Mutating a nanobody against a Flavobacteriaceae ACT domain-containing protein

The target was an ACT domain-containing protein from Flavobacteriaceae: MNEELSKVVVTLNNKKGIDGLLNTAERFGATQITNYEGIGGRPVFEFSIVAAKEDKFAAALKSEFVDVTAKK

The starting nanobody, numbered sequentially rather than by an antibody scheme: QVQLVESGGGLVQAGGSLRLSCAASGSTSNILNMGWYRQAPGKQRELVAVITSDGITKYADSVEGRSTISSDNAKNTVYLQLSSLKPEDTAVYYCNANVYERRGGLHQVNYWGQGTQVTVSS

This is the structural model for those sequences.
């Protein structure tokens, strides 16, 4: 069955959150596409996720991390 | 441990081209992606381009359309082709490798090269 995929770009405040982010992504079935350092040296991760789970994933990130962004 | 060695920098006139190379050695089997960053005097280090082990690329807006990142996986080497160079591209270019380490779950470590100077004269 083909399901619609969505891309979520996540920016963390600092590197200490990376392990937690990867654990949360696993819980929601989000697959890491790539990662790099963004503005200010902030870690950025791009994930692929089933579109139906995108909002719950973004909400979990905002609940679990300080000063995180999660956008399409 | 991963060691990164950059080469290919130098002095070039505006409008010219350069190809940067970065060879990775050491424990290279778990490299997730490699990329190039640059830092001009008085500025923060910024992304130029990144390529994943399965070939997915990302470019900074400032170099999109003027740069190509590529890899030779057999040699653990990545290349950055820069064209239509401008004086504002003058910077030290650093190679980066992001490496997976399986200690205590999902852990990623960054390694950096020593940098190669690119100078674009007007």
């Amino acid at each position: 069955m083909n399901e619609e995929l969505s891309k979520v770009v996540v920016t963390l405040n600092n590197k200490k959150g990376i392990d937690g982010l990867l654990n949360t992504a696993e819980r929601f079935g989000a697959t890491q596409i790539t990662n790099y350092e963004g503005i200010g040296g902030r870690p950025v991760f791009e994930f692929s996720i089933v579109a139906a789970k995108e909002d719950k994933f973004a909400a979990a990130l905002k609940s679990e991390f300080v000063d995180v962004t999660a956008k399409k | 441990q991963v060691q990164l060695v950059e080469s290919g920098g130098g002095l070039v006139q505006a409008g010219g081209s350069l190809r940067l190379s970065c060879a990775a050695s050491g424990s290279t089997s778990n490299i997730l992606n490699m990329g190039w960053y640059r830092q001009a005097p008085g500025k923060q280090r910024e992304l130029v381009a990144v390529i994943t082990s399965d070939g997915i690329t990302k470019y900074a807006d400032s170099v999109e359309g003027r740069s190509t990142i590529s890899s030779d996986n057999a040699k653990n080497t990545v290349y950055l082709q820069l064209s239509s160079l401008k004086p504002e591209d003058t910077a030290v270019y650093y190679c980066n490798a992001n490496v997976y380490e399986r200690r205590g779950g999902l852990h990623q470590v960054n390694y950096w090269g020593q940098g190669t100077q690119v100078t674009v004269s007007s």

All structures and outcomes here were computationally predicted, not measured.

The first design, T52→H in CDR2, was predicted to bind far worse than the starting nanobody, which remained the reference. Binder T52 had rested against target T34, and the variant could not be placed reliably. An imidazole ring may have been too bulky so close to that strand.

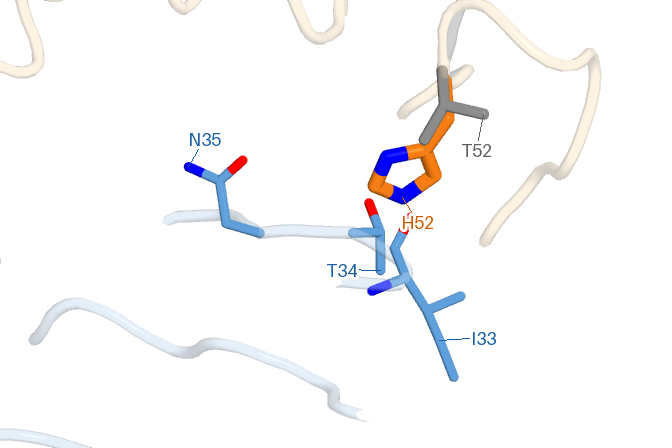
T52→H overlaid on the reference pose near target I33, T34 and N35, with the old side chain gray, the new one orange and target residues blue. The close-ups each come from a single predicted structure, whose polar contacts are dashed; the text follows the consensus of the predictions, so the two can differ.

K58→L in CDR2 was flagged as a probable large affinity loss. The lysine had lain against target Y36 and formed a salt bridge with target E46. No dependable pose emerged, plausibly because leucine offered hydrocarbon for the ring but no charge for the carboxylate.

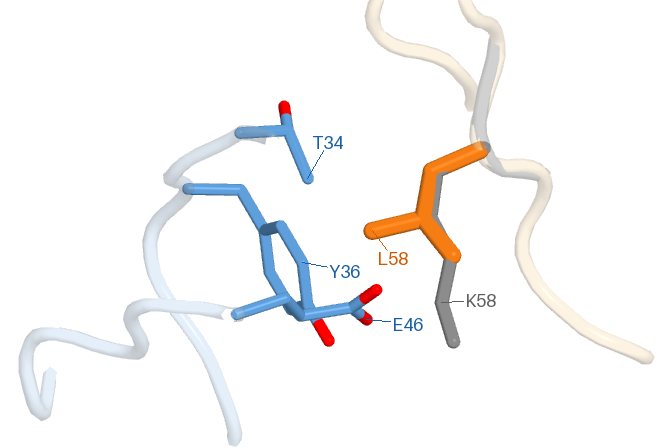
K58→L overlaid on the reference pose near target T34, Y36 and E46.

For V50→Q in CDR2 with H107→Y in CDR3, the computed verdict was a large loss. Binder V50 had only grazed target T34, N35 and Y36, while binder H107 had brushed target D19. The new pose was uncertain, and such light contacts did not reveal which mutation was responsible.

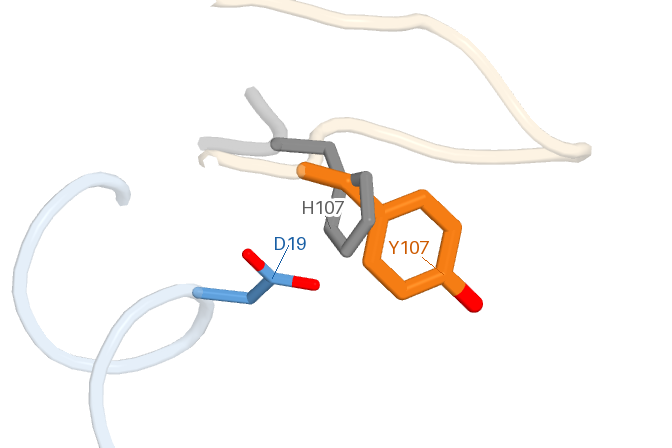
H107→Y overlaid on the reference pose beside target D19.

The V50→Y variant lost much of its predicted affinity and had no trustworthy pose. Valine's loose contact with the target strand may have left too little room for an aromatic ring.

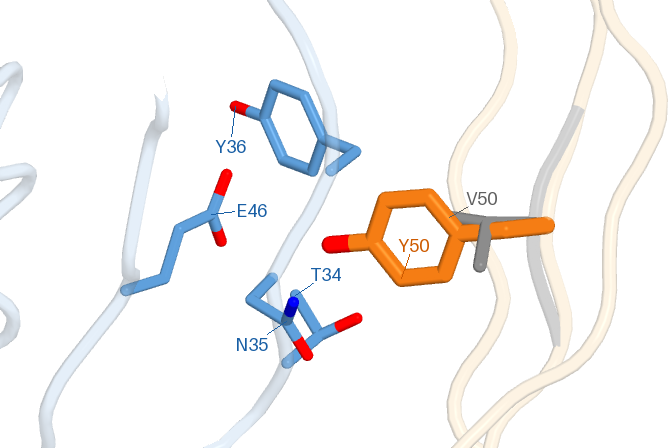
V50→Y overlaid on the reference pose near target T34, N35, Y36 and E46.

With N33→G in CDR1, the complex was expected to form far less readily. Binder N33 had hydrogen-bonded to target N35. Glycine removed the amide and may also have loosened the loop, either of which could explain why the nanobody found no clear placement.

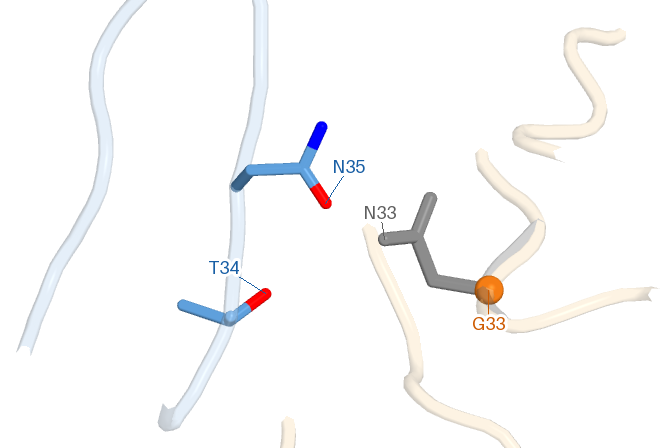
N33→G overlaid on the reference pose beside target T34 and N35.

L106→N in CDR3 was modelled as an affinity-enhancing mutation, and this design became the reference. Both side chains merely skimmed target D19, so their contacts did not explain the gain.

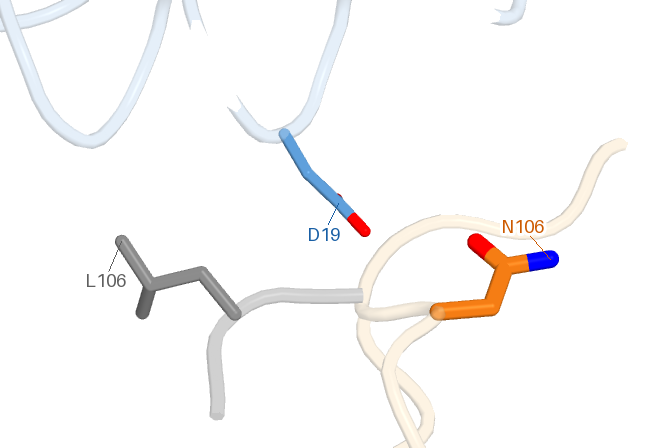
L106→N beside target D19, with the old binder overlaid on the new pose.

Adding N33→Y, N98→Y, G105→N and Q108→A was predicted to compromise binding severely. Binder N33 and N98 had both hydrogen-bonded to target N35, and binder Q108 had bonded to target Q32 while leaning on target F45. Binder G105 had no lasting contact. Replacing these amides together probably dismantled a polar network, but no reliable pose was available to check.

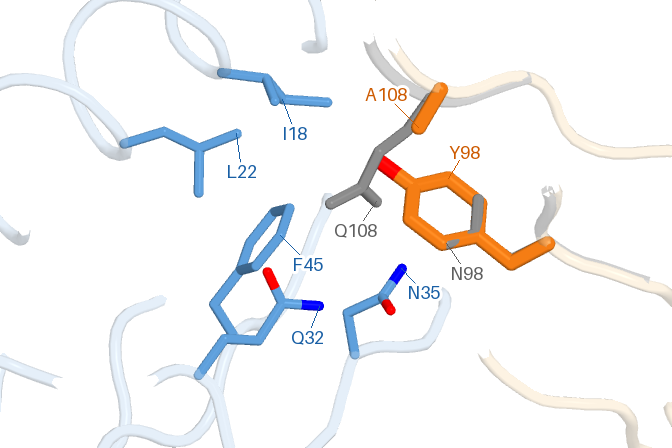
Q108→A and N98→Y overlaid on the reference pose near target L22, Q32, N35 and F45.

The CDR2 pair I56→Y and K58→S was flagged for a large drop in predicted affinity. Binder I56 had made hydrophobic contact with target I33, and serine was presumably too short to replace lysine against target Y36 and E46. The pose was unresolved, as with K58→L, although the larger residue at 56 could also have contributed.

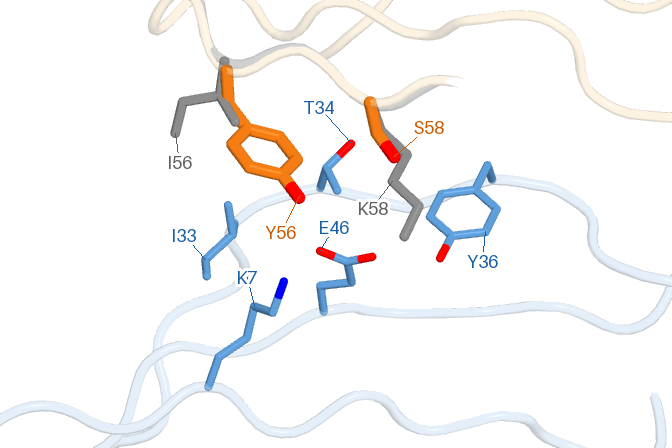
I56→Y and K58→S overlaid on the reference pose near target I33, Y36 and E46.

For K58→R with G105→S, the computed verdict was a large gain, and both mutations joined N106 in the reference. Arginine kept the salt bridge and packed against target E46 in place of Y36, despite approaching the positive target K7. Binder V50 now settled against target Y36, while framework R45 came near the like-charged target K15. Position 105 made no consistent contact either way, but serine could have stiffened CDR3, so neither mutation could take sole credit.

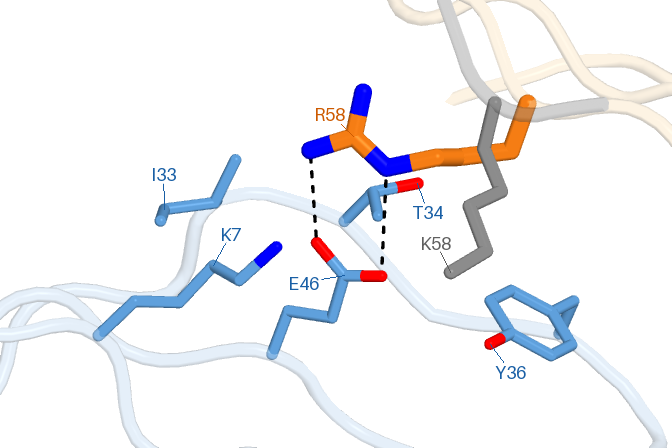
K58→R among target K7, Y36 and E46.

The variant combining N33→Q, R58→K, Y100→Q and N106→L gained predicted affinity and became the reference, retaining S105. The longer amide of binder Q33 hydrogen-bonded to target T34 and to the backbone of target N35, and also lay against N35. The restored K58 hydrogen-bonded to target Y36, packed against it and kept the bridge to target E46.

In CDR3, N106 had by then been touching target L22 and hydrogen-bonding to target E26, whereas leucine spread across the target helix at L22, N23 and E26. Binder position 100 had no steady partner before or after. Elsewhere, binder H107 gained packing against target D19, and binder V50 lost its packing against target Y36. No individual mutation's share was isolated.

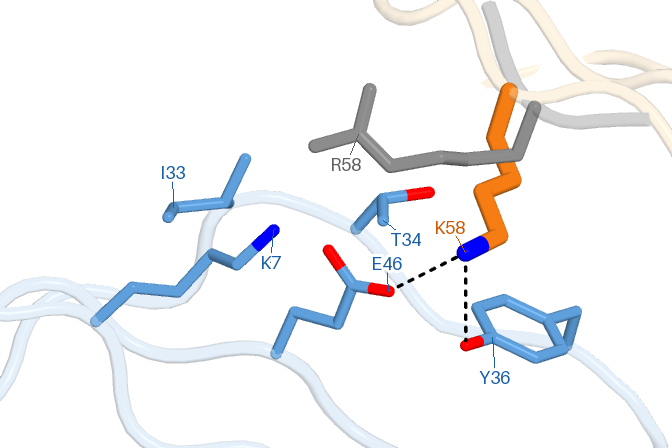
R58→K among target K7, Y36 and E46.

With Q108→V in CDR3, the complex was expected to form far less readily. Glutamine had rested on target L22 and hydrogen-bonded to target Q32, while the short, nonpolar valine held neither. The pose shifted, and binder Q33 and L106 lost their packing against target N35 and N23, respectively. This suggested that Q108 helped position the wider interface.

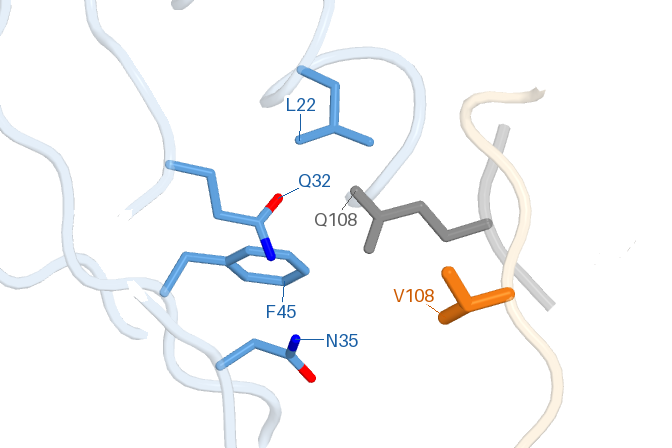
Q108→V near target L22, Q32, N35 and F45.

Together, L32→Y, V50→I, T52→A and H107→V were modelled as strongly affinity-reducing. Contacts did appear: binder Y32 lay against target Q32 and bonded to its backbone, binder I50 met target Y36, and binder R102 formed a salt bridge with target E26. However, alanine gave up threonine's contact with target T34, and valine touched target D19 without histidine's hydrogen bond. Binder Q33 and L106 also lost packing. The losses apparently mattered more than the additions.

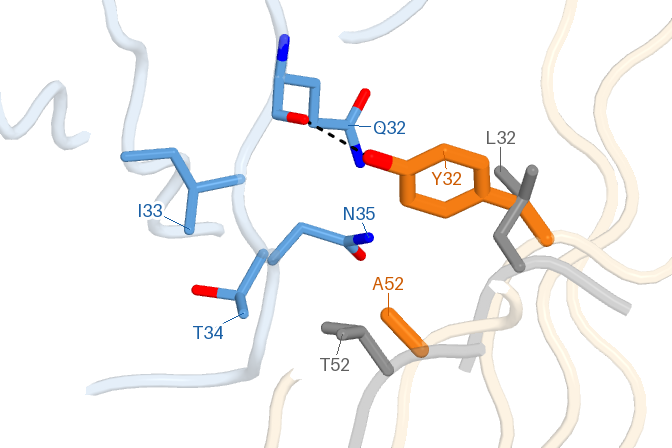
L32→Y and T52→A along target Q32, I33, T34 and N35.

Making T52→Y and H107→N was predicted to weaken binding greatly, and left no convincing pose. Tyrosine may have crowded target T34, as suspected for histidine at 52. Asparagine might also have failed to reproduce the hydrogen bond and packing of binder H107 against target D19.

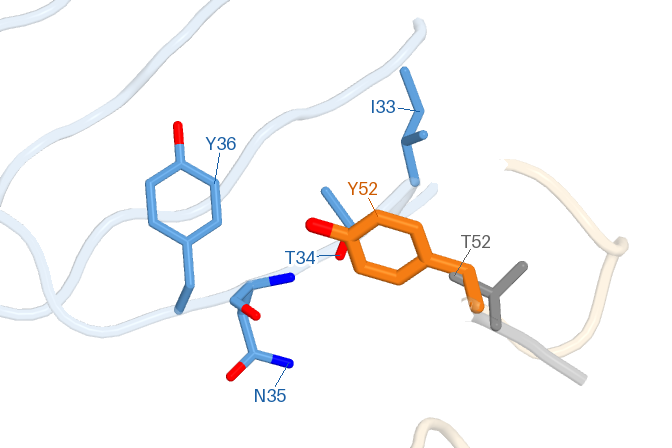
T52→Y overlaid on the reference pose along target I33, T34, N35 and Y36.

N98→D with L106→P was flagged as a probable large affinity loss. Aspartate put a charge, and no side-chain donor, where an amide had bonded to target N35. Proline likely sacrificed leucine's reach across the target helix and constrained CDR3. With the placement uncertain, both explanations remained guesses.

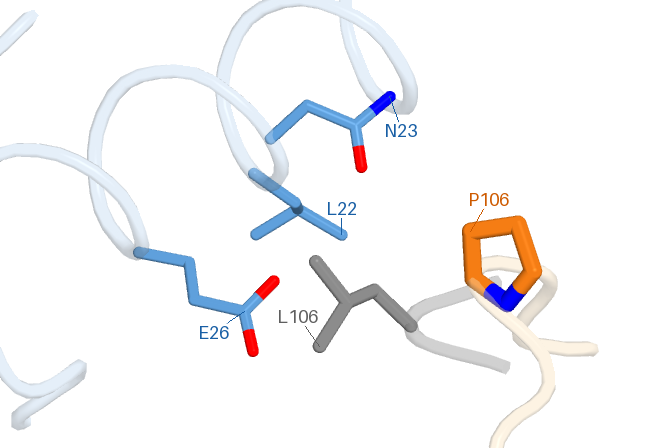
L106→P overlaid on the reference pose beside target L22, N23 and E26.

For V50→H, T52→Q, I56→Y and L106→Y, the computed verdict was a large loss. The enlarged CDR2 residues did engage the strand: H50 and Q52 hydrogen-bonded to target T34, Q52 also bonded to the backbone of target I33, and Y56 covered both. But binder Y106 kept only target L22, binder H107 lost its hydrogen bond to target D19, and binder Q33 lost packing against target N35. The extra strand contacts seemingly could not make up for a poorer fit on the helix.

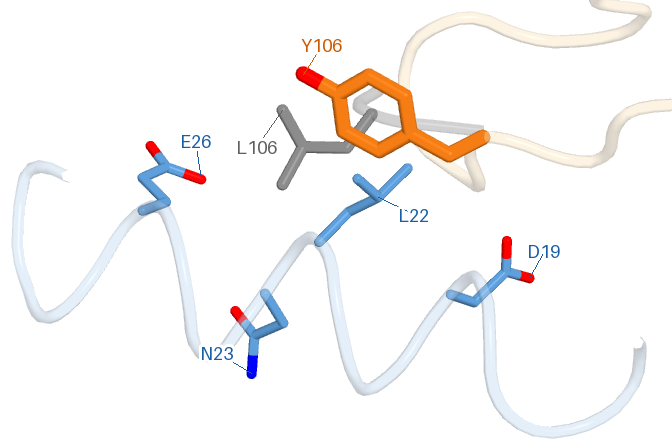
L106→Y beside target D19, L22, N23 and E26.

The variant with T52→M, K58→S, N98→F and L106→I lost predicted affinity heavily and could not be positioned with confidence. It removed the charge facing target E46 and the amide facing target N35, lengthened the side chain at target T34, and changed the branching against the helix. Any of these could have contributed.

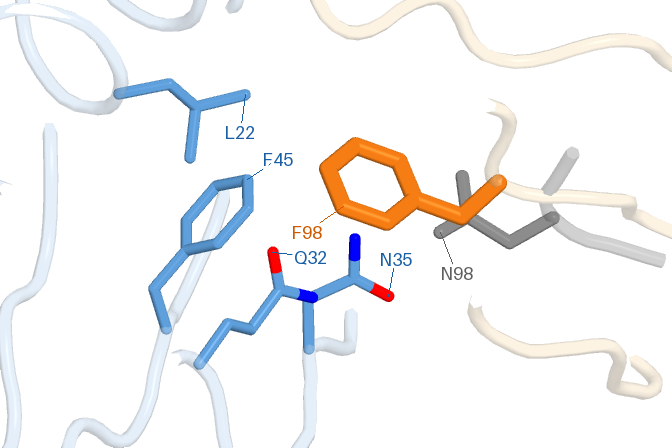
N98→F near target L22, Q32, N35 and F45.

The best design was the one made with N33→Q, R58→K, Y100→Q and N106→L. It was predicted to bind far better than the start, from which it differed only by N33→Q, Y100→Q and G105→S: QVQLVESGGGLVQAGGSLRLSCAASGSTSNILQMGWYRQAPGKQRELVAVITSDGITKYADSVEGRSTISSDNAKNTVYLQLSSLKPEDTAVYYCNANVQERRGSLHQVNYWGQGTQVTVSS

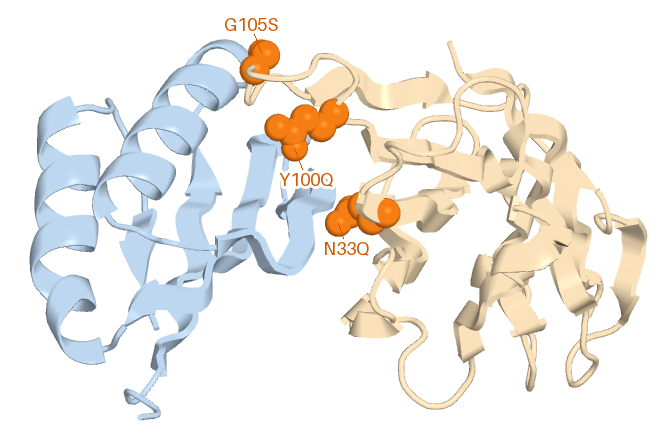
The whole final complex, with the target pale blue, the binder pale orange and the side chains that differ from the start as orange spheres.

Along the target strand from Q32 to E37, the predictions favored amides at binder positions 33, 98 and 108, with the clearest evidence at 33 and 108, each of which was mutated alone. They also favored lysine or arginine at 58 facing target E46, a compact threonine at 52 against target T34, and isoleucine at 56 against target I33. The untested framework residues Y37 and R45 held target E37, and framework L47 covered target Y36.

On the target helix, the best design used binder L106 across target L22, N23 and E26, and binder H107 at target D19, although asparagine at 106 had been preferred in the starting background. Binder Q100 and S105 came along without steady contacts, so their roles stayed unexplained.

The predictions disfavored designs that enlarged 50 or 52, removed the charge at 58, or gave up the amides or H107, though much of that evidence came from combined mutations. Added contacts were no assurance of better predicted binding when established ones were lost.